# Fitting a minibinder to a bacterial YqcC-like protein

The site on this bacterial YqcC-like domain-containing protein posed a problem of mixed chemistry. Aromatic and aliphatic side chains lay beside charged ones, spread over helices and long loops. A binder had to cover the greasy parts without leaving polar groups stranded away from water. Every structure and outcome described here came from computation, with no binding measured in an experiment.

Target sequence: MADQHLAIAHTLRAITAEMQRQKMWQDKPPTAEQLGSKLPFCVDTLTFVQWLQWIMFPRLFVIIETASTLPNNSNMANMAEQALKSETADTEKLLALVVQLDKDINGH

Starting sequence of the 93-residue minibinder: SNNQDDFKAKIILKIIEEIIRVLETESDSKEGKEIAKELKKSKKKLSKAKKKKEDMSDLIKEALKLFAKVYKNPELAKLVEKPMEDLEKEYFG

The two are predicted to dock like this:
Amino acid sequence: MADQHLAIAHTLRAITAEMQRQKMWQDKPPTAEQLGSKLPFCVDTLTFVQWLQWIMFPRLFVIIETASTLPNNSNMANMAEQALKSETADTEKLLALVVQLDKDINGH
Amino acid sequence: SNNQDDFKAKIILKIIEEIIRVLETESDSKEGKEIAKELKKSKKKLSKAKKKKEDMSDLIKEALKLFAKVYKNPELAKLVEKPMEDLEKEYFG
Repeated sequence: MADQHLAIAHTLRAITAEMQRQKMWQDKPPTAEQLGSKLPFCVDTLTFVQWLQWIMFPRLFVIIETASTLPNNSNMANMAEQALKSETADTEKLLALVVQLDKDINGH
Repeated sequence: SNNQDDFKAKIILKIIEEIIRVLETESDSKEGKEIAKELKKSKKKLSKAKKKKEDMSDLIKEALKLFAKVYKNPELAKLVEKPMEDLEKEYFG
């Protein structure tokens, strides 16, 4: 449990650093309306990268900080592979980190 | 085709399928039945365009407008709330 949460935190930091390096990390949040989308992944208002930074990351950090139960499963890599194809080159490292995050959450 | 639209279309098709299921099994309303019929047409067009890697931008906008019709109707919006949360959980939950 503690080792798993530590691994997740390390991987989240690595994802943050890679998103910053690639100029994908935003300083200004999306609007409350965008963040409040009722559709899965905020598919109508956010890109996948925005969903990672502004929805998924805060949710995971709260879980880690409160020692709450992790998600039952994580298969974001399949979704990330398709979503990141629209970005130009150099998304392979970010995809690999999302794969690692899935593994960390699932306990592998 | 646009790779970003490819990703959106994958998620939107799953949303369409689940809303159709909910409207046909859990709603009596005439509006729900009409939206389900329109969603079935949208699903066919979007699936075909995705498979053939054709431009999907207008079809995506059409599907999003149908979803907005669902959420403008409070009864229908309530019915789909949990199913939409469950869809996201298939990937992260």

The binder's helices 1, 3 and 4 met the target loop running from Lys38 to Asp44. Helix 1 also reached the target's Asn78 to Ser86 stretch, while the binder's tail lay near target Trp51 and Pro71. Each variant made a single change to the working design, the best one found up to that point.

## Asp6Gly

Replacing Asp6 in helix 1 with glycine was predicted to be harmless. The aspartate had only grazed target Gln82, as did the glycine, so the carboxylate seemed to contribute little. With no gain either, the starting sequence remained the working design.

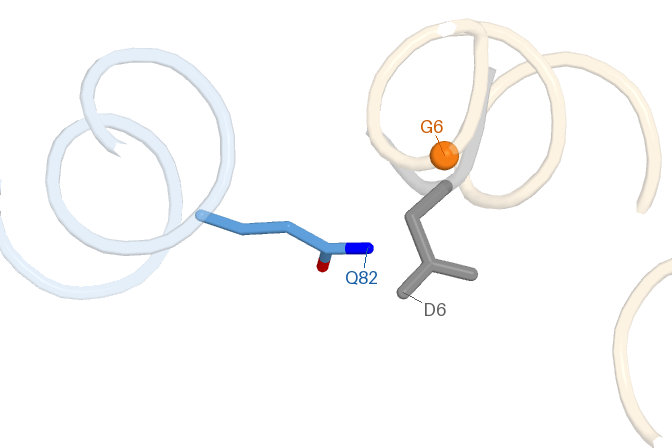
Asp6Gly beside target Gln82, with the old side chain in gray, the new one in orange and the target's residues in blue. In every panel, a dashed line is a polar contact in that particular model; the text goes by what most predictions agree on, which may be fewer bonds.

## Lys89Gln

The Lys89Gln variant scored level with the working design and was not kept. Both side chains, on helix 4, merely brushed target Asn73, which suggested little need for a positive charge there. Elsewhere, binder Lys10 lost its hydrogen bond to target Asn78 at no evident cost.

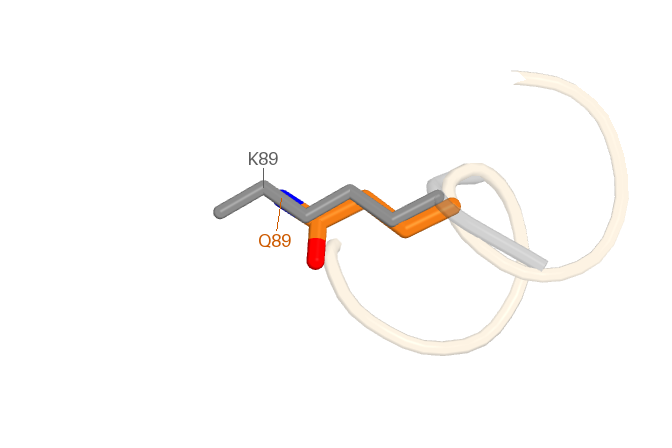
Lys89Gln, with no target residue near enough to be drawn.

## Gln4Glu

With Gln4Glu, the binder was predicted to bind more tightly. The glutamine, near the start of helix 1, had rested on target Ser86. The glutamate instead packed against target Thr47 and hydrogen-bonded to the backbone of Phe48.

Those target residues lay where a loop gave way to a helix. The first turn of a helix has unpaired backbone NH groups and a partial positive charge, which plausibly made a carboxylate a better partner than a neutral amide. This variant became the working design.

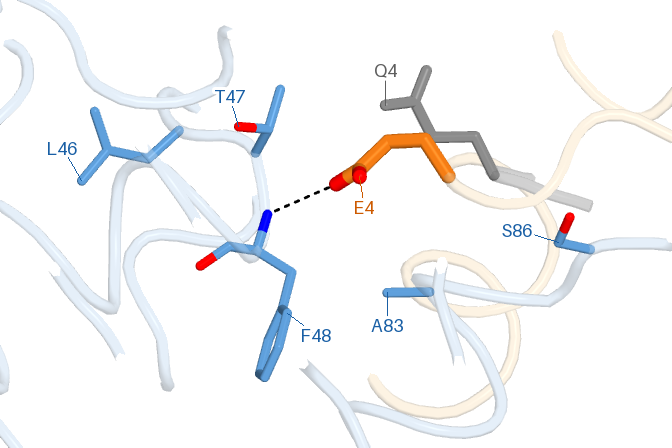
Gln4Glu among target Leu46, Thr47, Phe48, Ala83 and Ser86.

## Leu64Val

Shortening Leu64 in helix 3 to valine left predicted binding about the same. Valine packed against target Asp44 as leucine had, so a smaller nonpolar group apparently sufficed. The working design kept leucine.

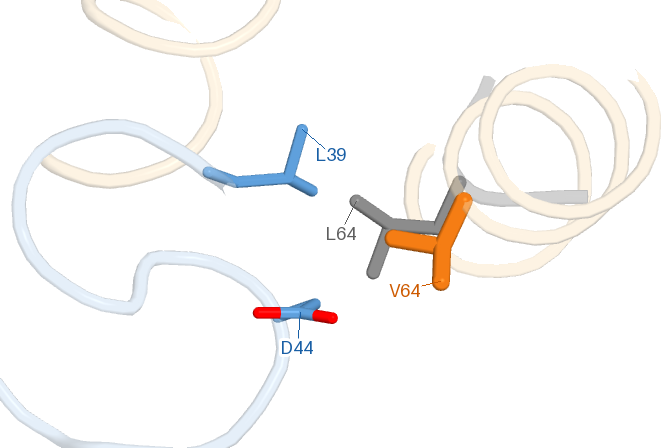
Leu64Val near target Leu39 and Asp44.

## Ile15Gln

Ile15Gln scored far below the working design and was discarded. The isoleucine, in helix 1, had packed on target Pro40, and glutamine still did. A proline ring offers mostly hydrocarbon and no NH donor, so the likely cost was placing a polar amide where it had poor partners. Keeping a contact did not mean keeping its quality.

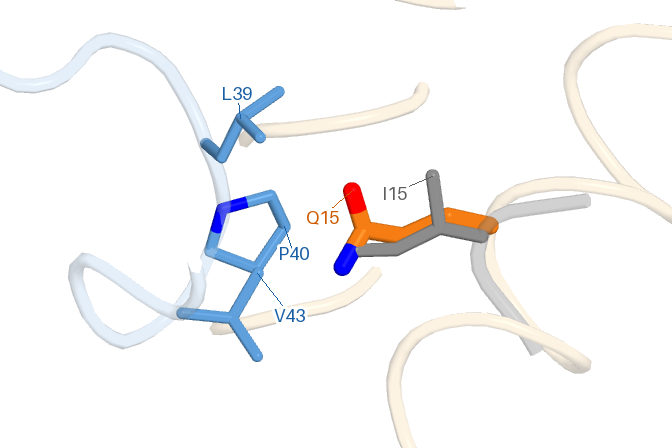
Ile15Gln facing target Leu39, Pro40 and Val43.

## Glu88Asp

The Glu88Asp change in helix 4 was predicted to be harmful. Glutamate had packed on target Pro40 and Phe41, hydrogen-bonded to the Phe41 backbone and formed a salt bridge with target Arg59. Aspartate retained only the hydrogen bond. Nearby, binder Phe92 gained contact with target Arg59 but lost Trp51.

The charge was unchanged, so the missing methylene probably left the side chain too short to lie along the loop and reach the arginine. Glu88 stayed.

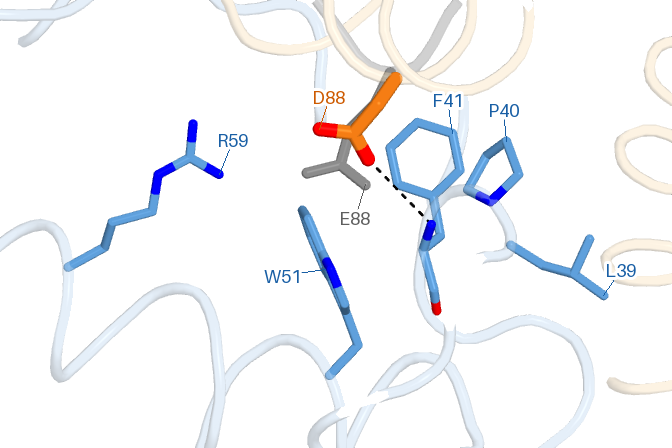
Glu88Asp with target Leu39, Pro40, Phe41, Trp51 and Arg59.

## Ile15Tyr

Tyrosine in place of Ile15 was predicted to be very harmful and was rejected. Whereas isoleucine had sat against target Pro40, this variant could not be placed on the target with confidence, so its contacts could not be interpreted. The large, hydroxyl-tipped ring may have been a poor fit for the space.

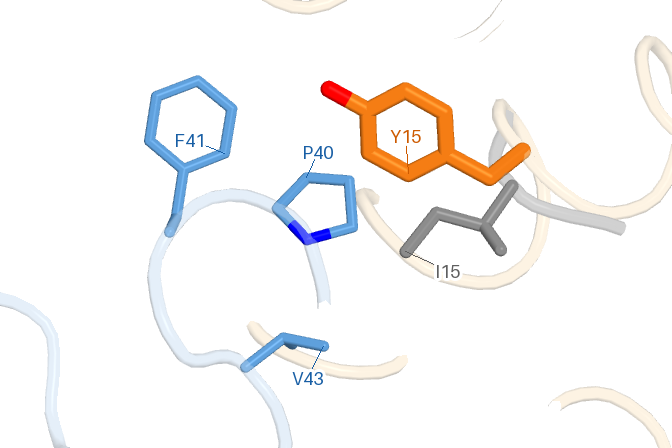
Ile15Tyr shown with target Pro40, Phe41 and Val43.

## Leu64Ser

The Leu64Ser variant was predicted to bind more weakly, and it was dropped. Serine hardly reached target Asp44, against which leucine had packed. New contacts of binder Asn3 with target Ser86 and binder Ile15 with target Leu39 did not compensate. Since valine had been tolerated, position 64 seemed to need some nonpolar bulk, more than a small polar side chain supplied.

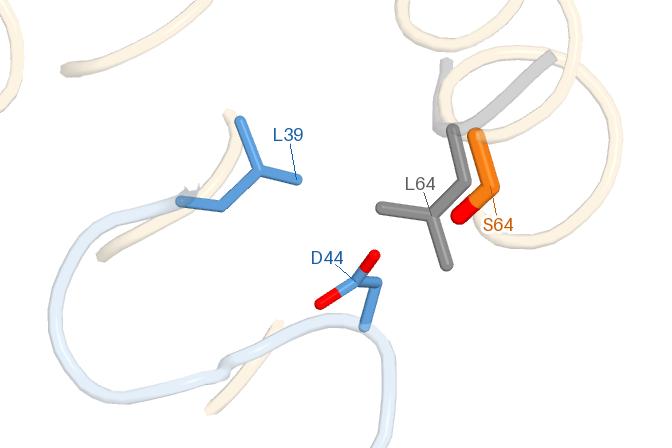
Leu64Ser near target Leu39 and Asp44.

## Ile15Glu

Ile15Glu was predicted to bind much more weakly than the working design. Glutamate still lay on target Pro40, but binder Glu88 lost its hydrogen bond to the backbone of target Phe41. Taking a charged group out of water to sit against hydrocarbon is expensive, and here it may also have unsettled the neighboring grip on the loop. Isoleucine was retained.

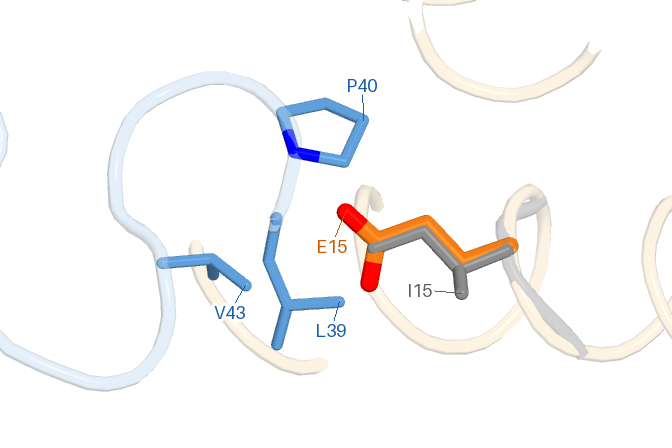
Ile15Glu facing target Leu39, Pro40 and Val43.

## Asn3Gly

Changing Asn3 to glycine was predicted to be helpful. The asparagine, at the start of helix 1, had packed on target Lys85 and hydrogen-bonded to its backbone. Glycine made only glancing contact with target Gln82, Ala83 and Lys85. Elsewhere, binder Phe92 gained packing on target Arg59, and binder Lys10 lost its packing on target Gln82.

These contacts did not readily explain the gain, although removing the side chain may have let the helix end settle more comfortably. The variant, carrying Gly3 and Glu4, became the working design.

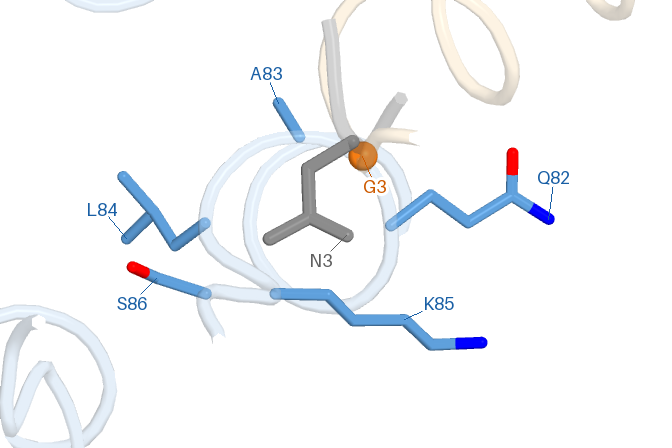
Asn3Gly alongside the target stretch from Gln82 to Ser86.

## Ile15Pro

Proline at position 15, replacing isoleucine, scored far below the working design and was set aside. It still touched target Pro40, but binder Met84 and Leu87 both lost their packing on that residue, while binder Ile11 gained contact with target Met79. Proline cannot donate the backbone hydrogen bond that a helix needs, so it may have distorted helix 1 and loosened the cluster around target Pro40.

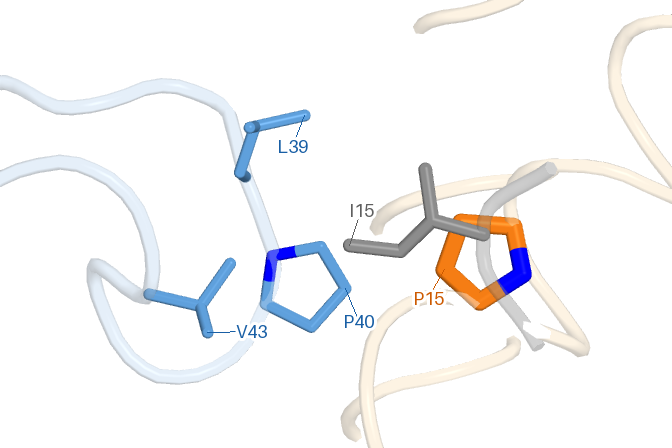
Ile15Pro facing target Leu39, Pro40 and Val43.

## Lys10Val

Lys10Val, in helix 1, was predicted to be harmless. Lysine had hydrogen-bonded to target Asn78, whereas valine had no persistent contact with the target. The bond therefore looked dispensable, perhaps because water could serve both partners about as well. The working design was unchanged.

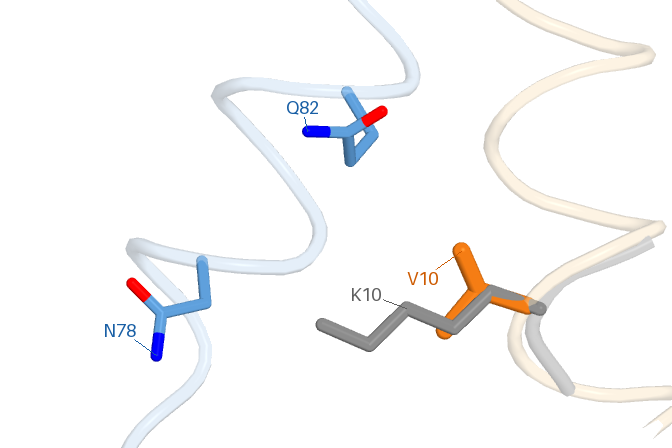
Lys10Val near target Asn78 and Gln82.

## Glu4Leu

With Glu4Leu, the binder was predicted to bind far more weakly. The packing on target Thr47 and the hydrogen bond to the Phe48 backbone both disappeared, and leucine found no lasting contact in their place. A hydrocarbon side chain cannot accept a hydrogen bond, which supported the idea that this spot needed a polar partner. Glu4 was kept.

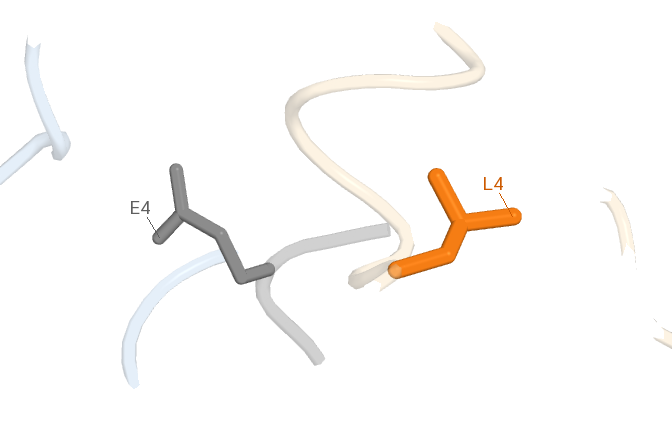
Glu4Leu, with the old binder laid onto the new pose and no target residue close enough to be drawn.

## Ile15Gln with Gly3 present

Ile15Gln, now made in the design carrying Gly3, scored below the working design, though by less than before. Glutamine again took over isoleucine's packing on target Pro40, and the same mismatch between amide and hydrocarbon probably applied. The contacts did not explain the smaller penalty. The change was not adopted.

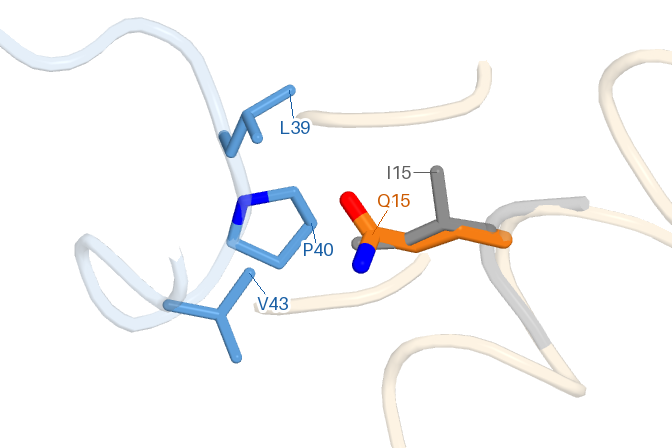
Ile15Gln in the Gly3 design, with target Leu39, Pro40 and Val43.

## Met84Phe

Exchanging Met84 in helix 4 for phenylalanine made no clear difference to predicted binding. Methionine had packed on target Pro40, and the ring reached both Pro40 and Leu39. Binder Tyr71 also gained a hydrogen bond to the backbone of target Lys38. There was evidently room for a larger hydrophobic group, but the added contacts brought no advantage, and methionine stayed.

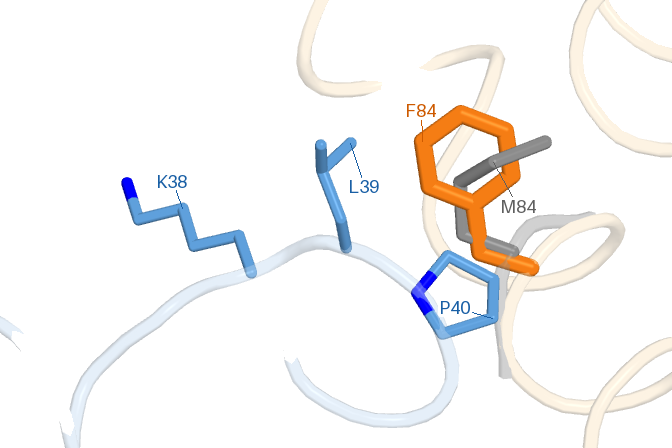
Met84Phe beside target Lys38, Leu39 and Pro40.

## Glu4Lys

Reversing the charge with Glu4Lys was predicted to be strongly harmful. Lysine only skimmed target Thr47 and Ser86, without glutamate's hydrogen bond to the Phe48 backbone. Binder Lys10 also lost its bond to target Asn78, though that loss had been tolerated before. An ammonium group donates hydrogen bonds and is positively charged, both likely drawbacks at the start of a target helix. The variant was discarded.

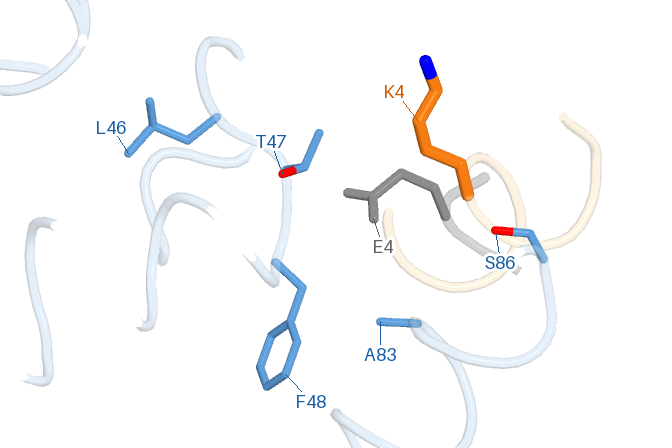
Glu4Lys among target Leu46, Thr47, Phe48, Ala83 and Ser86.

## Lys10Arg

The Lys10Arg variant scored about even with the working design. Arginine preserved lysine's hydrogen bond to target Asn78. As valine had done equally well without it, this position appeared to have little influence, and lysine remained.

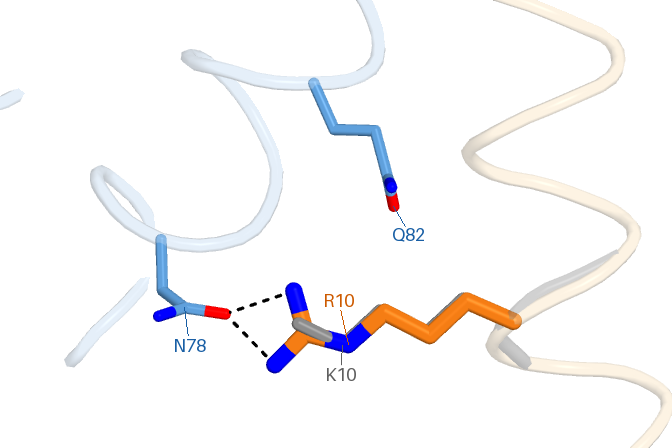
Lys10Arg near target Asn78 and Gln82.

## Tyr71Phe

Removing a hydroxyl from helix 3 through Tyr71Phe was predicted to be harmless. Phenylalanine packed on target Lys38 and Leu39 just as tyrosine had, and binder Ile15 picked up contact with Leu39. The ring seemed sufficient for this packing, but the change offered no gain and was not carried forward.

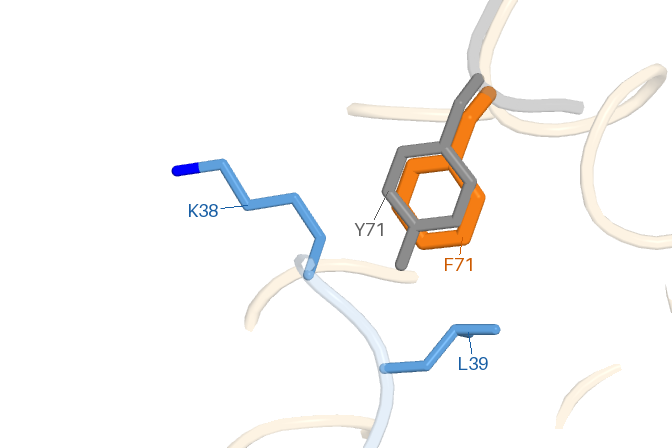
Tyr71Phe against target Lys38 and Leu39.

## The final design

The best design overall carried Gln4Glu and Asn3Gly. It scored above the starting sequence, and its interface was predicted with confidence.

Final sequence: SNGEDDFKAKIILKIIEEIIRVLETESDSKEGKEIAKELKKSKKKLSKAKKKKEDMSDLIKEALKLFAKVYKNPELAKLVEKPMEDLEKEYFG

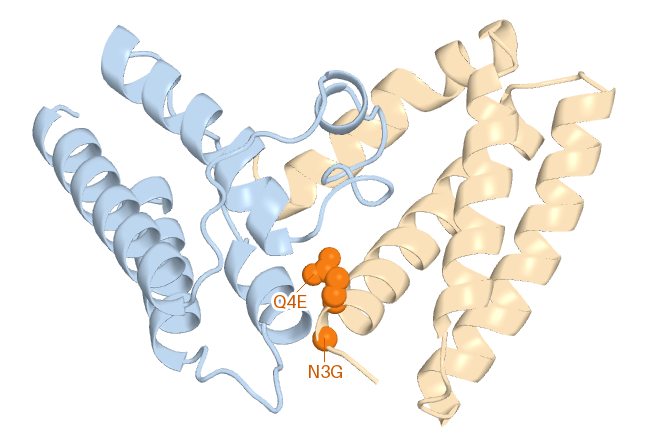
The whole final complex, with the target in pale blue, the binder in pale orange and the side chains that differ from the start as orange spheres.

## What this target wants from a binder

The predictions favored a close nonpolar fit around the target's Leu39 to Val43 loop, flanked by well-placed carboxylates. Against target Pro40, binder position 15 did best with isoleucine, while polar, charged, bulky aromatic and helix-breaking replacements all scored lower. Position 4 favored glutamate at the backbone of target Phe48, with leucine and lysine especially to be avoided. Position 88 favored glutamate over the shorter aspartate, apparently to span target Phe41 and Arg59.

Binder position 64 accepted leucine or valine against target Asp44, but not serine. Position 3 favored glycine over asparagine, for uncertain reasons. Position 71 took either tyrosine or phenylalanine, and position 84 methionine or phenylalanine. Positions 6, 10 and 89 were indifferent to the changes tried.

Much of the remaining modelled interface was hydrophobic. Binder Phe7 lay on target Phe48, Met79 and Ala83, and binder Ile11 and Ile12 on target Val43. Binder Phe67 and Leu87 covered target Leu39 and Pro40 respectively. Binder Tyr91 met target Phe41 and Met79, while binder Phe92 nestled among target Trp51, Met56, Leu60, Pro71 and Met76. These positions were never varied, so the case for keeping their aromatic and aliphatic side chains rested on the predicted structure alone.